Minibinder design against a beta-mannosidase Ig-fold domain

The target is a beta-mannosidase Ig-fold domain-containing protein from Hominenteromicrobium, and the sequence used may be just one domain of it. The site is a largely hydrophobic surface of strands and adjoining loops, with an exposed backbone edge.

Target sequence: MARHYALRRNGGRIISTYVKQTVTVKWELRNNRSEVLRDGGEVEITVPAMDTVWLDTVELPEANMFTDHVHYACYQNGEMISESTVLFSVPKYYDYIDPQLSCRVEGDEIIVSAKAYAKSVEVLNENEDWVLEDNYFDLEADKERRIRIVSGDANGIHMRSVYNIR

Starting binder, 65 residues: MRRRYFFSFFRRRVDGQDIYVDAFVLVERDEDGRPRPKSLTLSISVRPSDDGSRPRRETRYFLRD

Backbone model:
Amino acid sequence: MARHYALRRNGGRIISTYVKQTVTVKWELRNNRSEVLRDGGEVEITVPAMDTVWLDTVELPEANMFTDHVHYACYQNGEMISESTVLFSVPKYYDYIDPQLSCRVEGDEIIVSAKAYAKSVEVLNENEDWVLEDNYFDLEADKERRIRIVSGDANGIHMRSVYNIR
Amino acid sequence: MRRRYFFSFFRRRVDGQDIYVDAFVLVERDEDGRPRPKSLTLSISVRPSDDGSRPRRETRYFLRD
Repeated sequence: MARHYALRRNGGRIISTYVKQTVTVKWELRNNRSEVLRDGGEVEITVPAMDTVWLDTVELPEANMFTDHVHYACYQNGEMISESTVLFSVPKYYDYIDPQLSCRVEGDEIIVSAKAYAKSVEVLNENEDWVLEDNYFDLEADKERRIRIVSGDANGIHMRSVYNIR
Repeated sequence: MRRRYFFSFFRRRVDGQDIYVDAFVLVERDEDGRPRPKSLTLSISVRPSDDGSRPRRETRYFLRD
């Protein structure tokens, strides 16, 4: 159902159409090697425009505070539109395994991967002046993150994550 | 007994709207006084897109009894 909203601004009105969004949400409990310990399944939900839907609270009695984390993702039309992780501790206290971050360049994109869970990955070029479509993302060992280079060159790529600065 | 909440979100722009997926985790001390994870709650919000001043990701930590 599409809804029309009047937005008020100083000096005028803007009329915008806001629509409900249907998404699929998935979560997993994973360890520091990105192994899935508990699959949270998938839930398809429809969120009304300008509203919030709350999923049922899930108990996690088996989770280890320093070696486990929750990965969660949102899909729309079969495409992952967002993902992130949440820890049970301040990130610097988590027991990271060396993620052994790797990066390759394909055209105007970089592809980043890891051999273990990495929190808040920062990818830099030599001059530390490029603009990427995304940065400071979390990364699981079974996934690659493909990121477009918005501007700047791909020379001297180097990376770090919370593992490196804890 | 001390409770801790960790909050994380990611947002994505779709059709002029931002979709937020928020994760809330609870950590409590058990009967032995050791802190341990208790629960996860997710929420999904649809909001009008802002001017881009808000971050794509954020984690916050809250302490309560």

All structures and outcomes here are computed, and none has been confirmed by experiment. The binder meets the site with three strands, the third pairing with the target's backbone between M50 and L60. Each step makes substitutions in the reference, the best design so far, and is compared with it.

Step 1. P37W and L42H change the third strand, where P37 rests on target A63, M65 and F88, and L42 on target W27, L55 and Y72. Judged against the reference, the pair confers diminished predicted binding. W37 leaves the proline's patch for target E59, while H42 keeps the leucine's neighbours. Either the vacated patch or a polar ring in hydrophobic surroundings could be the cost.

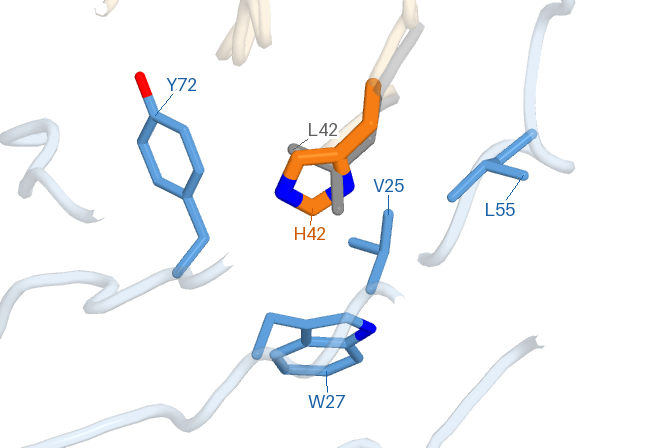
L42H near target W27, L55 and Y72, with the old side chain gray, the new one orange and target residues blue. Only one of the repeated predictions is pictured each time, with dashes for its possible hydrogen bonds; the text counts only contacts that most of the models share.

Step 2. Q17E replaces a second-strand residue that packs against target Y18 and hydrogen bonds to the V19 backbone. S39P replaces a third-strand residue that grazes target T57 to L60. This variant may well bind far less tightly than the reference, and the model cannot place it reliably. Proline may distort the pairing strand, and glutamate lacks glutamine's side-chain hydrogen-bond donor, but there are no dependable contacts to test either idea.

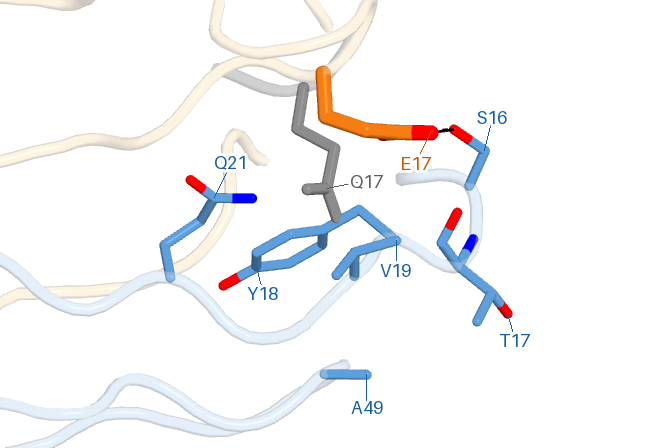
Q17E with target Y18, V19 and Q21.

Step 3. K38V, L42I and D65N are made together. K38 pairs through its backbone with target L60, L42 packs against target W27, L55 and Y72, and the terminal D65 has no lasting contact. Predicted affinity increases, and this design becomes the reference. Backbone pairing is retained, I42 trades target Y72 for V25, and N65 stays off the interface. Beta-branched valine and isoleucine favor strands and may steady this edge, though no substitution can be credited separately.

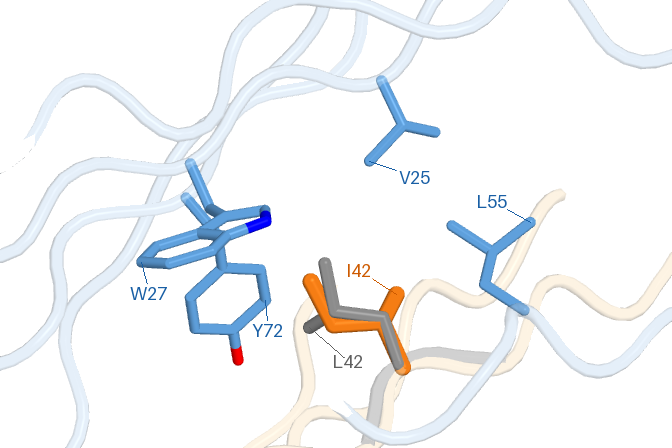
L42I among target V25, W27, L55 and Y72.

Step 4. R12Y changes a first-strand residue that packs against target I81 and hydrogen bonds to its backbone. I44V shortens a third-strand side chain touching target V25, V47 and L55. The computed outcome for engagement of the target is essentially no change, so the reference stays. Y12 touches target C74, Q76 and I81 and hydrogen bonds to Q76, while V44 settles against target V23, I45 and V47. Both may be tolerated, or their effects may cancel.

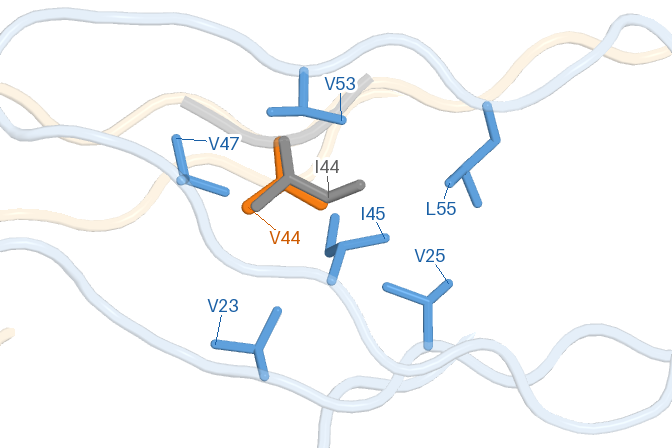
I44V with target V23, V25, I45, V47 and L55.

Step 5. F9L, R36P and L40Y come next. The backbone of F9 hydrogen bonds to target Y72, R36 has no persistent partner, and L40 packs against target W27, L60 and V70. In the prediction, the set appears to impair binding severely. Y40 keeps target V70 and reaches V86 but loses W27 and L60, and P36 touches target M65. L9 only packs against target Y72, and binder S8 loses its hydrogen bonds to target Y72 and T85. Tyrosine may fit the leucine's pocket poorly, although the disturbed first strand could matter as much.

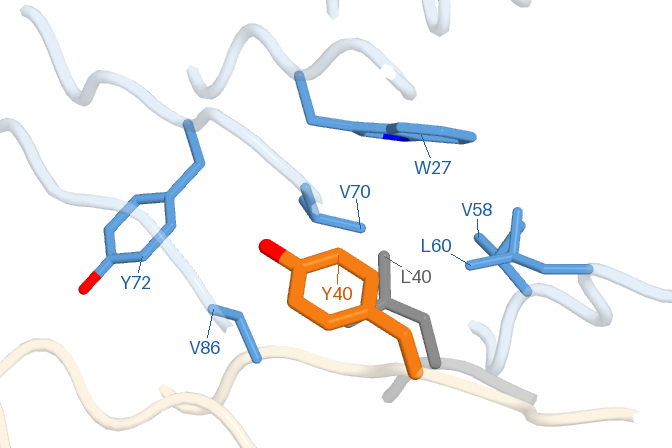
L40Y near target W27, L60, V70 and V86.

Step 6. S8T alters the first-strand serine that hydrogen bonds to target Y72 and the T85 backbone. It comes with two loop substitutions, D15L and R56T, where D15 hydrogen bonds to target Q21 and R56 contacts target E133 and D134. Relative to the reference, they confer weaker modelled binding. All three positions largely let go, and binder F9 and F10 lose contacts with target Y72. Threonine keeps a hydroxyl, but its added methyl may crowd a tight spot.

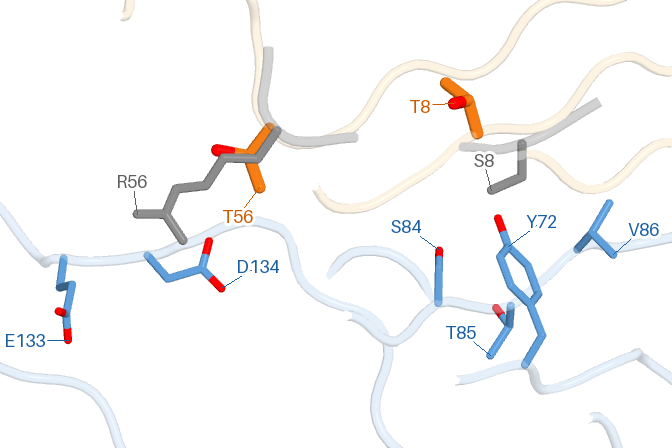
S8T and R56T with target Y72, T85, E133 and D134.

Step 7. F9E is paired with I44V. F9 makes its backbone hydrogen bond to target Y72, and I44 touches target V25, V47 and L55. The variant is expected to bind less tightly than the reference. E9 only brushes target Y72, binder F10 loses target Y72, A73 and C74, and V44 packs against target I45 and V47. Since I44V was also in the neutral step 4, suspicion leans toward F9E unsettling the first strand.

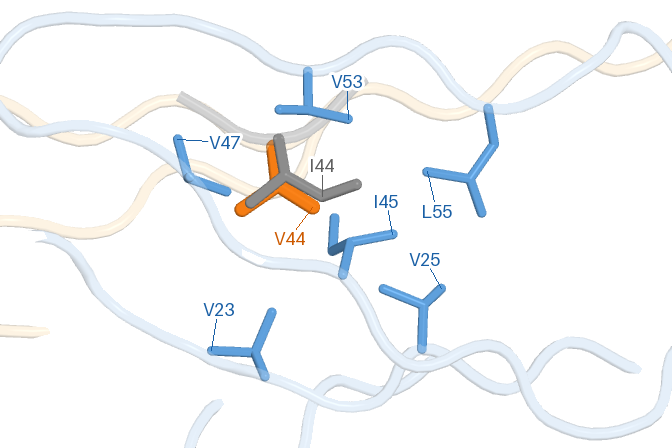
I44V beside target V25, I45, V47 and L55.

Step 8. F9Y, A23I and I44L touch one strand each. F9 hydrogen bonds to target Y72, A23 lies against target Y72 and V86, and I44 against target V25, V47 and L55. Predicted affinity decreases. I23 keeps the alanine's partners and L44 touches target V23, V25 and I45, but Y9 makes no lasting contact and binder S8 loses its hydrogen bonds to target Y72. Extra bulk at 23 may push the first strand away, or the substitution at 9 may shift it.

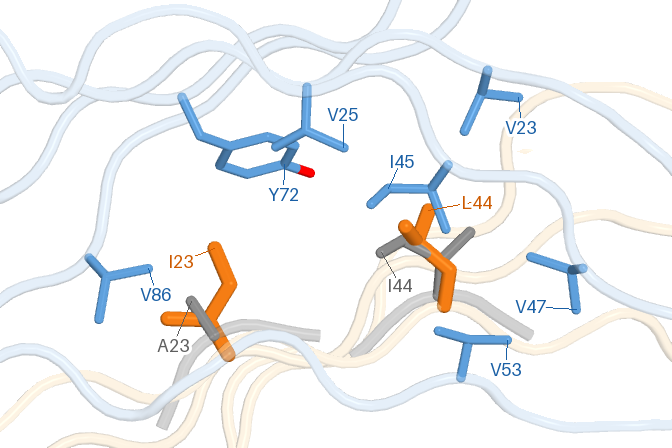
I44L and A23I with target V23, V25, I45, Y72 and V86.

Step 9. F9H and D15R replace residues that hydrogen bond to target Y72 and Q21, respectively. The modelled result for target engagement is a loss. H9 now touches target S82 and R15 touches target T17, with neither hydrogen bond kept. Binder F6, S8 and F10 also lose contacts, which suggests that the first strand has slipped.

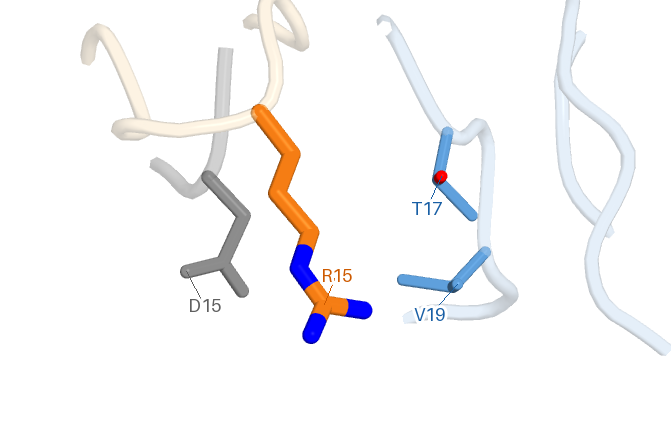
D15R near target T17 and V19, with the old binder laid onto the new pose.

Step 10. V46F and P48I enlarge the end of the third strand. V46 packs against target Q21 and V47 and pairs with the M50 and D51 backbone, while P48 rests on target Y18 and M50. The pair appears to impair predicted binding. F46 keeps the valine's contacts, but I48 loses target Y18, and binder Q17 and I19 lose their packing on target Y18 and Q21. Larger side chains may prop this corner open.

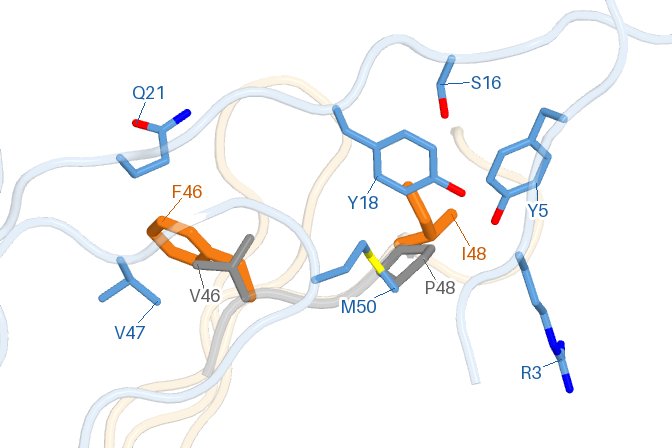
V46F and P48I with target Y18, Q21, V47 and M50.

Step 11. S8Y replaces the serine bonded to target Y72 and T85. R57N replaces a loop arginine that forms a salt bridge with target D134 and packs against F137. Set against the reference, they confer diminished computed binding. Neither new residue holds a contact, and binder F9 and F10 again come off target Y72. As in step 6, position 8 seems short of room, but both steps also remove a loop arginine.

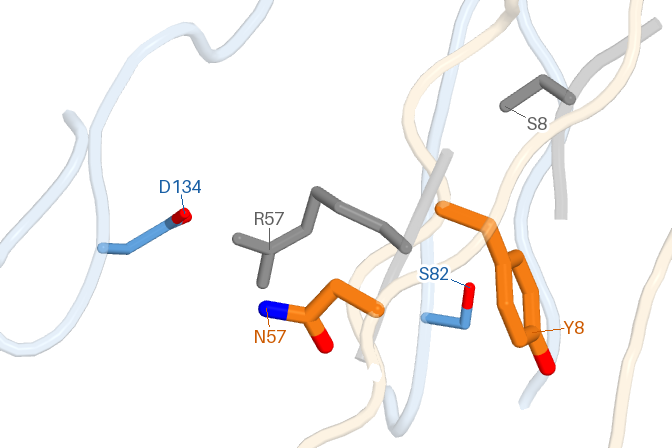
S8Y and R57N with target S82 and D134, the old binder laid onto the new pose.

Step 12. F9Q and L40E change the residue bonded to target Y72 and the leucine among target W27, L60 and V70. By the prediction, this variant may well bind less tightly. E40 stays in place and hydrogen bonds to target W27, which may not repay the burial of a charge. Q9 scarcely reaches target Y72, and binder F10 loses target Y72 and A73.

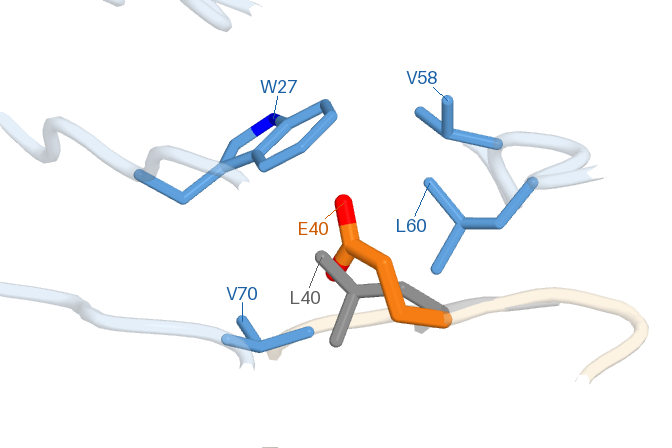
L40E among target W27, V58, L60 and V70.

Step 13. V27N, R36L and I42R are combined. Second-strand V27 packs against target M65 and F88, R36 has no regular partner, and I42 packs against target V25, W27 and L55. Predicted affinity falls sharply, and no trustworthy pose emerges. Polar and charged side chains at two hydrophobic contact positions are a plausible cause.

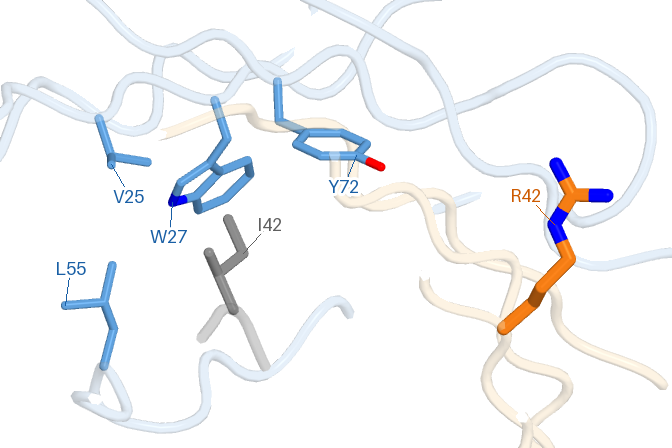
I42R near target V25, W27 and L55, with the variant laid onto the earlier design's pose.

Step 14. R12Y returns, now with D18I. R12 packs against and hydrogen bonds to target I81, while D18, in the second strand, has no lasting contact. The computed outcome is an improvement, and this design becomes the reference. Y12 packs against target I81, I18 stays off the interface, and binder R56 and R57 lose polar contacts with target E133 and D134. The contacts do not explain the gain. Tyrosine and isoleucine may stabilize the binder's own sheet, though R12Y brought no net gain alongside I44V.

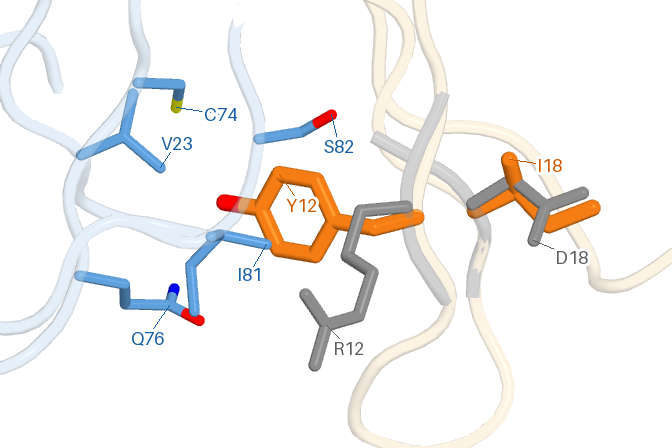
R12Y and D18I with target C74, Q76 and I81.

Step 15. Y12W enlarges the ring resting on target I81, and L63E changes a tail residue with no steady partner. Together they appear to weaken modelled binding. Yet W12 adds contacts with target V23 and C74, and binder R56 and R57 form salt bridges with target D134, while E63 stays off the target. These added contacts leave the decline unexplained.

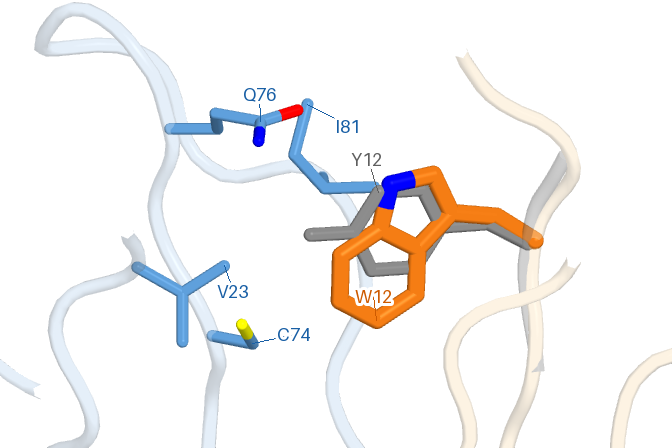
Y12W with target V23, C74 and I81.

Step 16. A23I, V38K and L40F change the alanine against target Y72, the valine paired with target L60, and the leucine among target W27, L60 and V70. Compared with the reference, they confer lower predicted affinity. K38 gains a salt bridge with target E59, F40 adds target V58 and I23 adds target V86, but the pose shifts. Binder S8 loses its hydrogen bonds to target Y72, as in step 8, which also includes A23I. Added bulk may be wedging the surfaces apart.

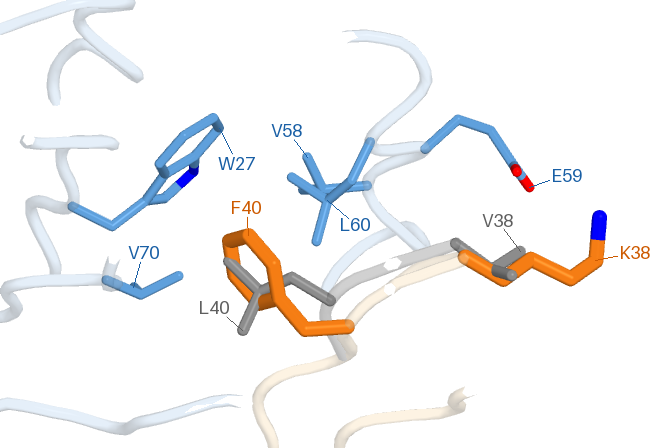
L40F and V38K with target W27, E59, L60 and V70.

Step 17. I19V and V25A trim second-strand residues that touch, respectively, target Q21 and target V86 and F88. F62R changes a tail residue without a lasting contact. The variant is expected to bind about as tightly as the reference, which is kept. A25 retains both partners and V19 only grazes target Q21, so these positions seem to tolerate smaller side chains.

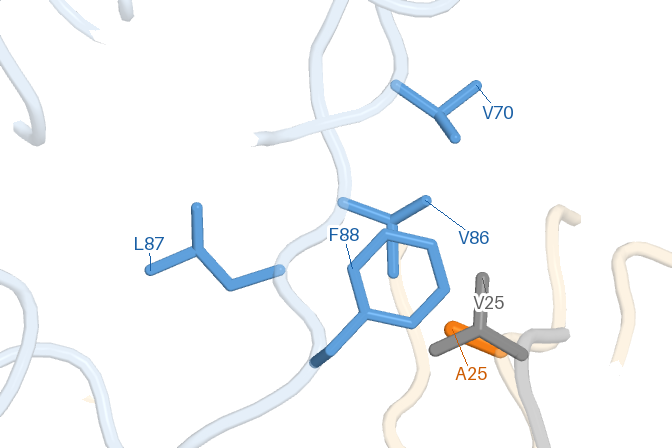
V25A beside target V86 and F88.

The best design overall comes from step 14 and carries R12Y, D18I, K38V, L42I and D65N. It is predicted to bind better than the start, with a confidently modelled interface.

Final binder: MRRRYFFSFFRYRVDGQIIYVDAFVLVERDEDGRPRPVSLTISISVRPSDDGSRPRRETRYFLRN

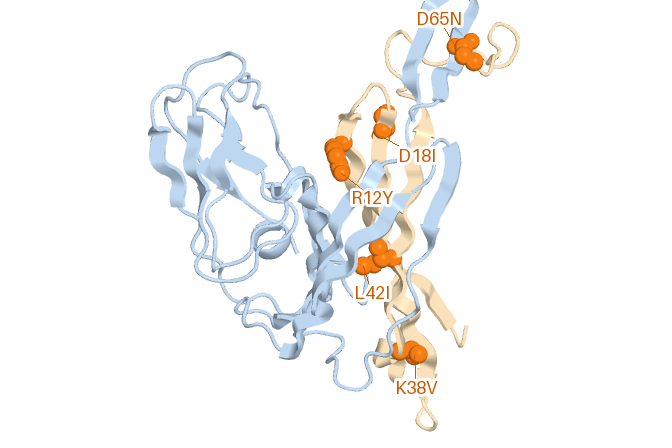
The final complex, with the target pale blue, the binder pale orange and side chains that differ from the start as orange spheres.

Because every step combines substitutions, preferences at single positions are inferences. The predictions favor a third strand that pairs with the target's M50 to L60 edge and presents medium aliphatic side chains: L40, I42, I44 and V46 on the binder. Binder V27 and P37 cover target M65 and F88, and binder Q17 and P48 meet target Y18.

On the first strand, the predictions favor a small hydrogen-bonding serine at 8 against target Y72 and T85, phenylalanines at 6, 9 and 10, and tyrosine at 12. Every variant that replaces F9 fares worse, although its steady target contact is through the backbone. Strand-forming residues at 18 and 38 accompany the predicted gains, whereas salt bridges to target D134 appear dispensable. The substitutions to avoid, on this evidence, are added bulk at binder positions 8, 23, 40 and 46, polar or charged groups at 27, 40 and 42, and new prolines in the pairing strand.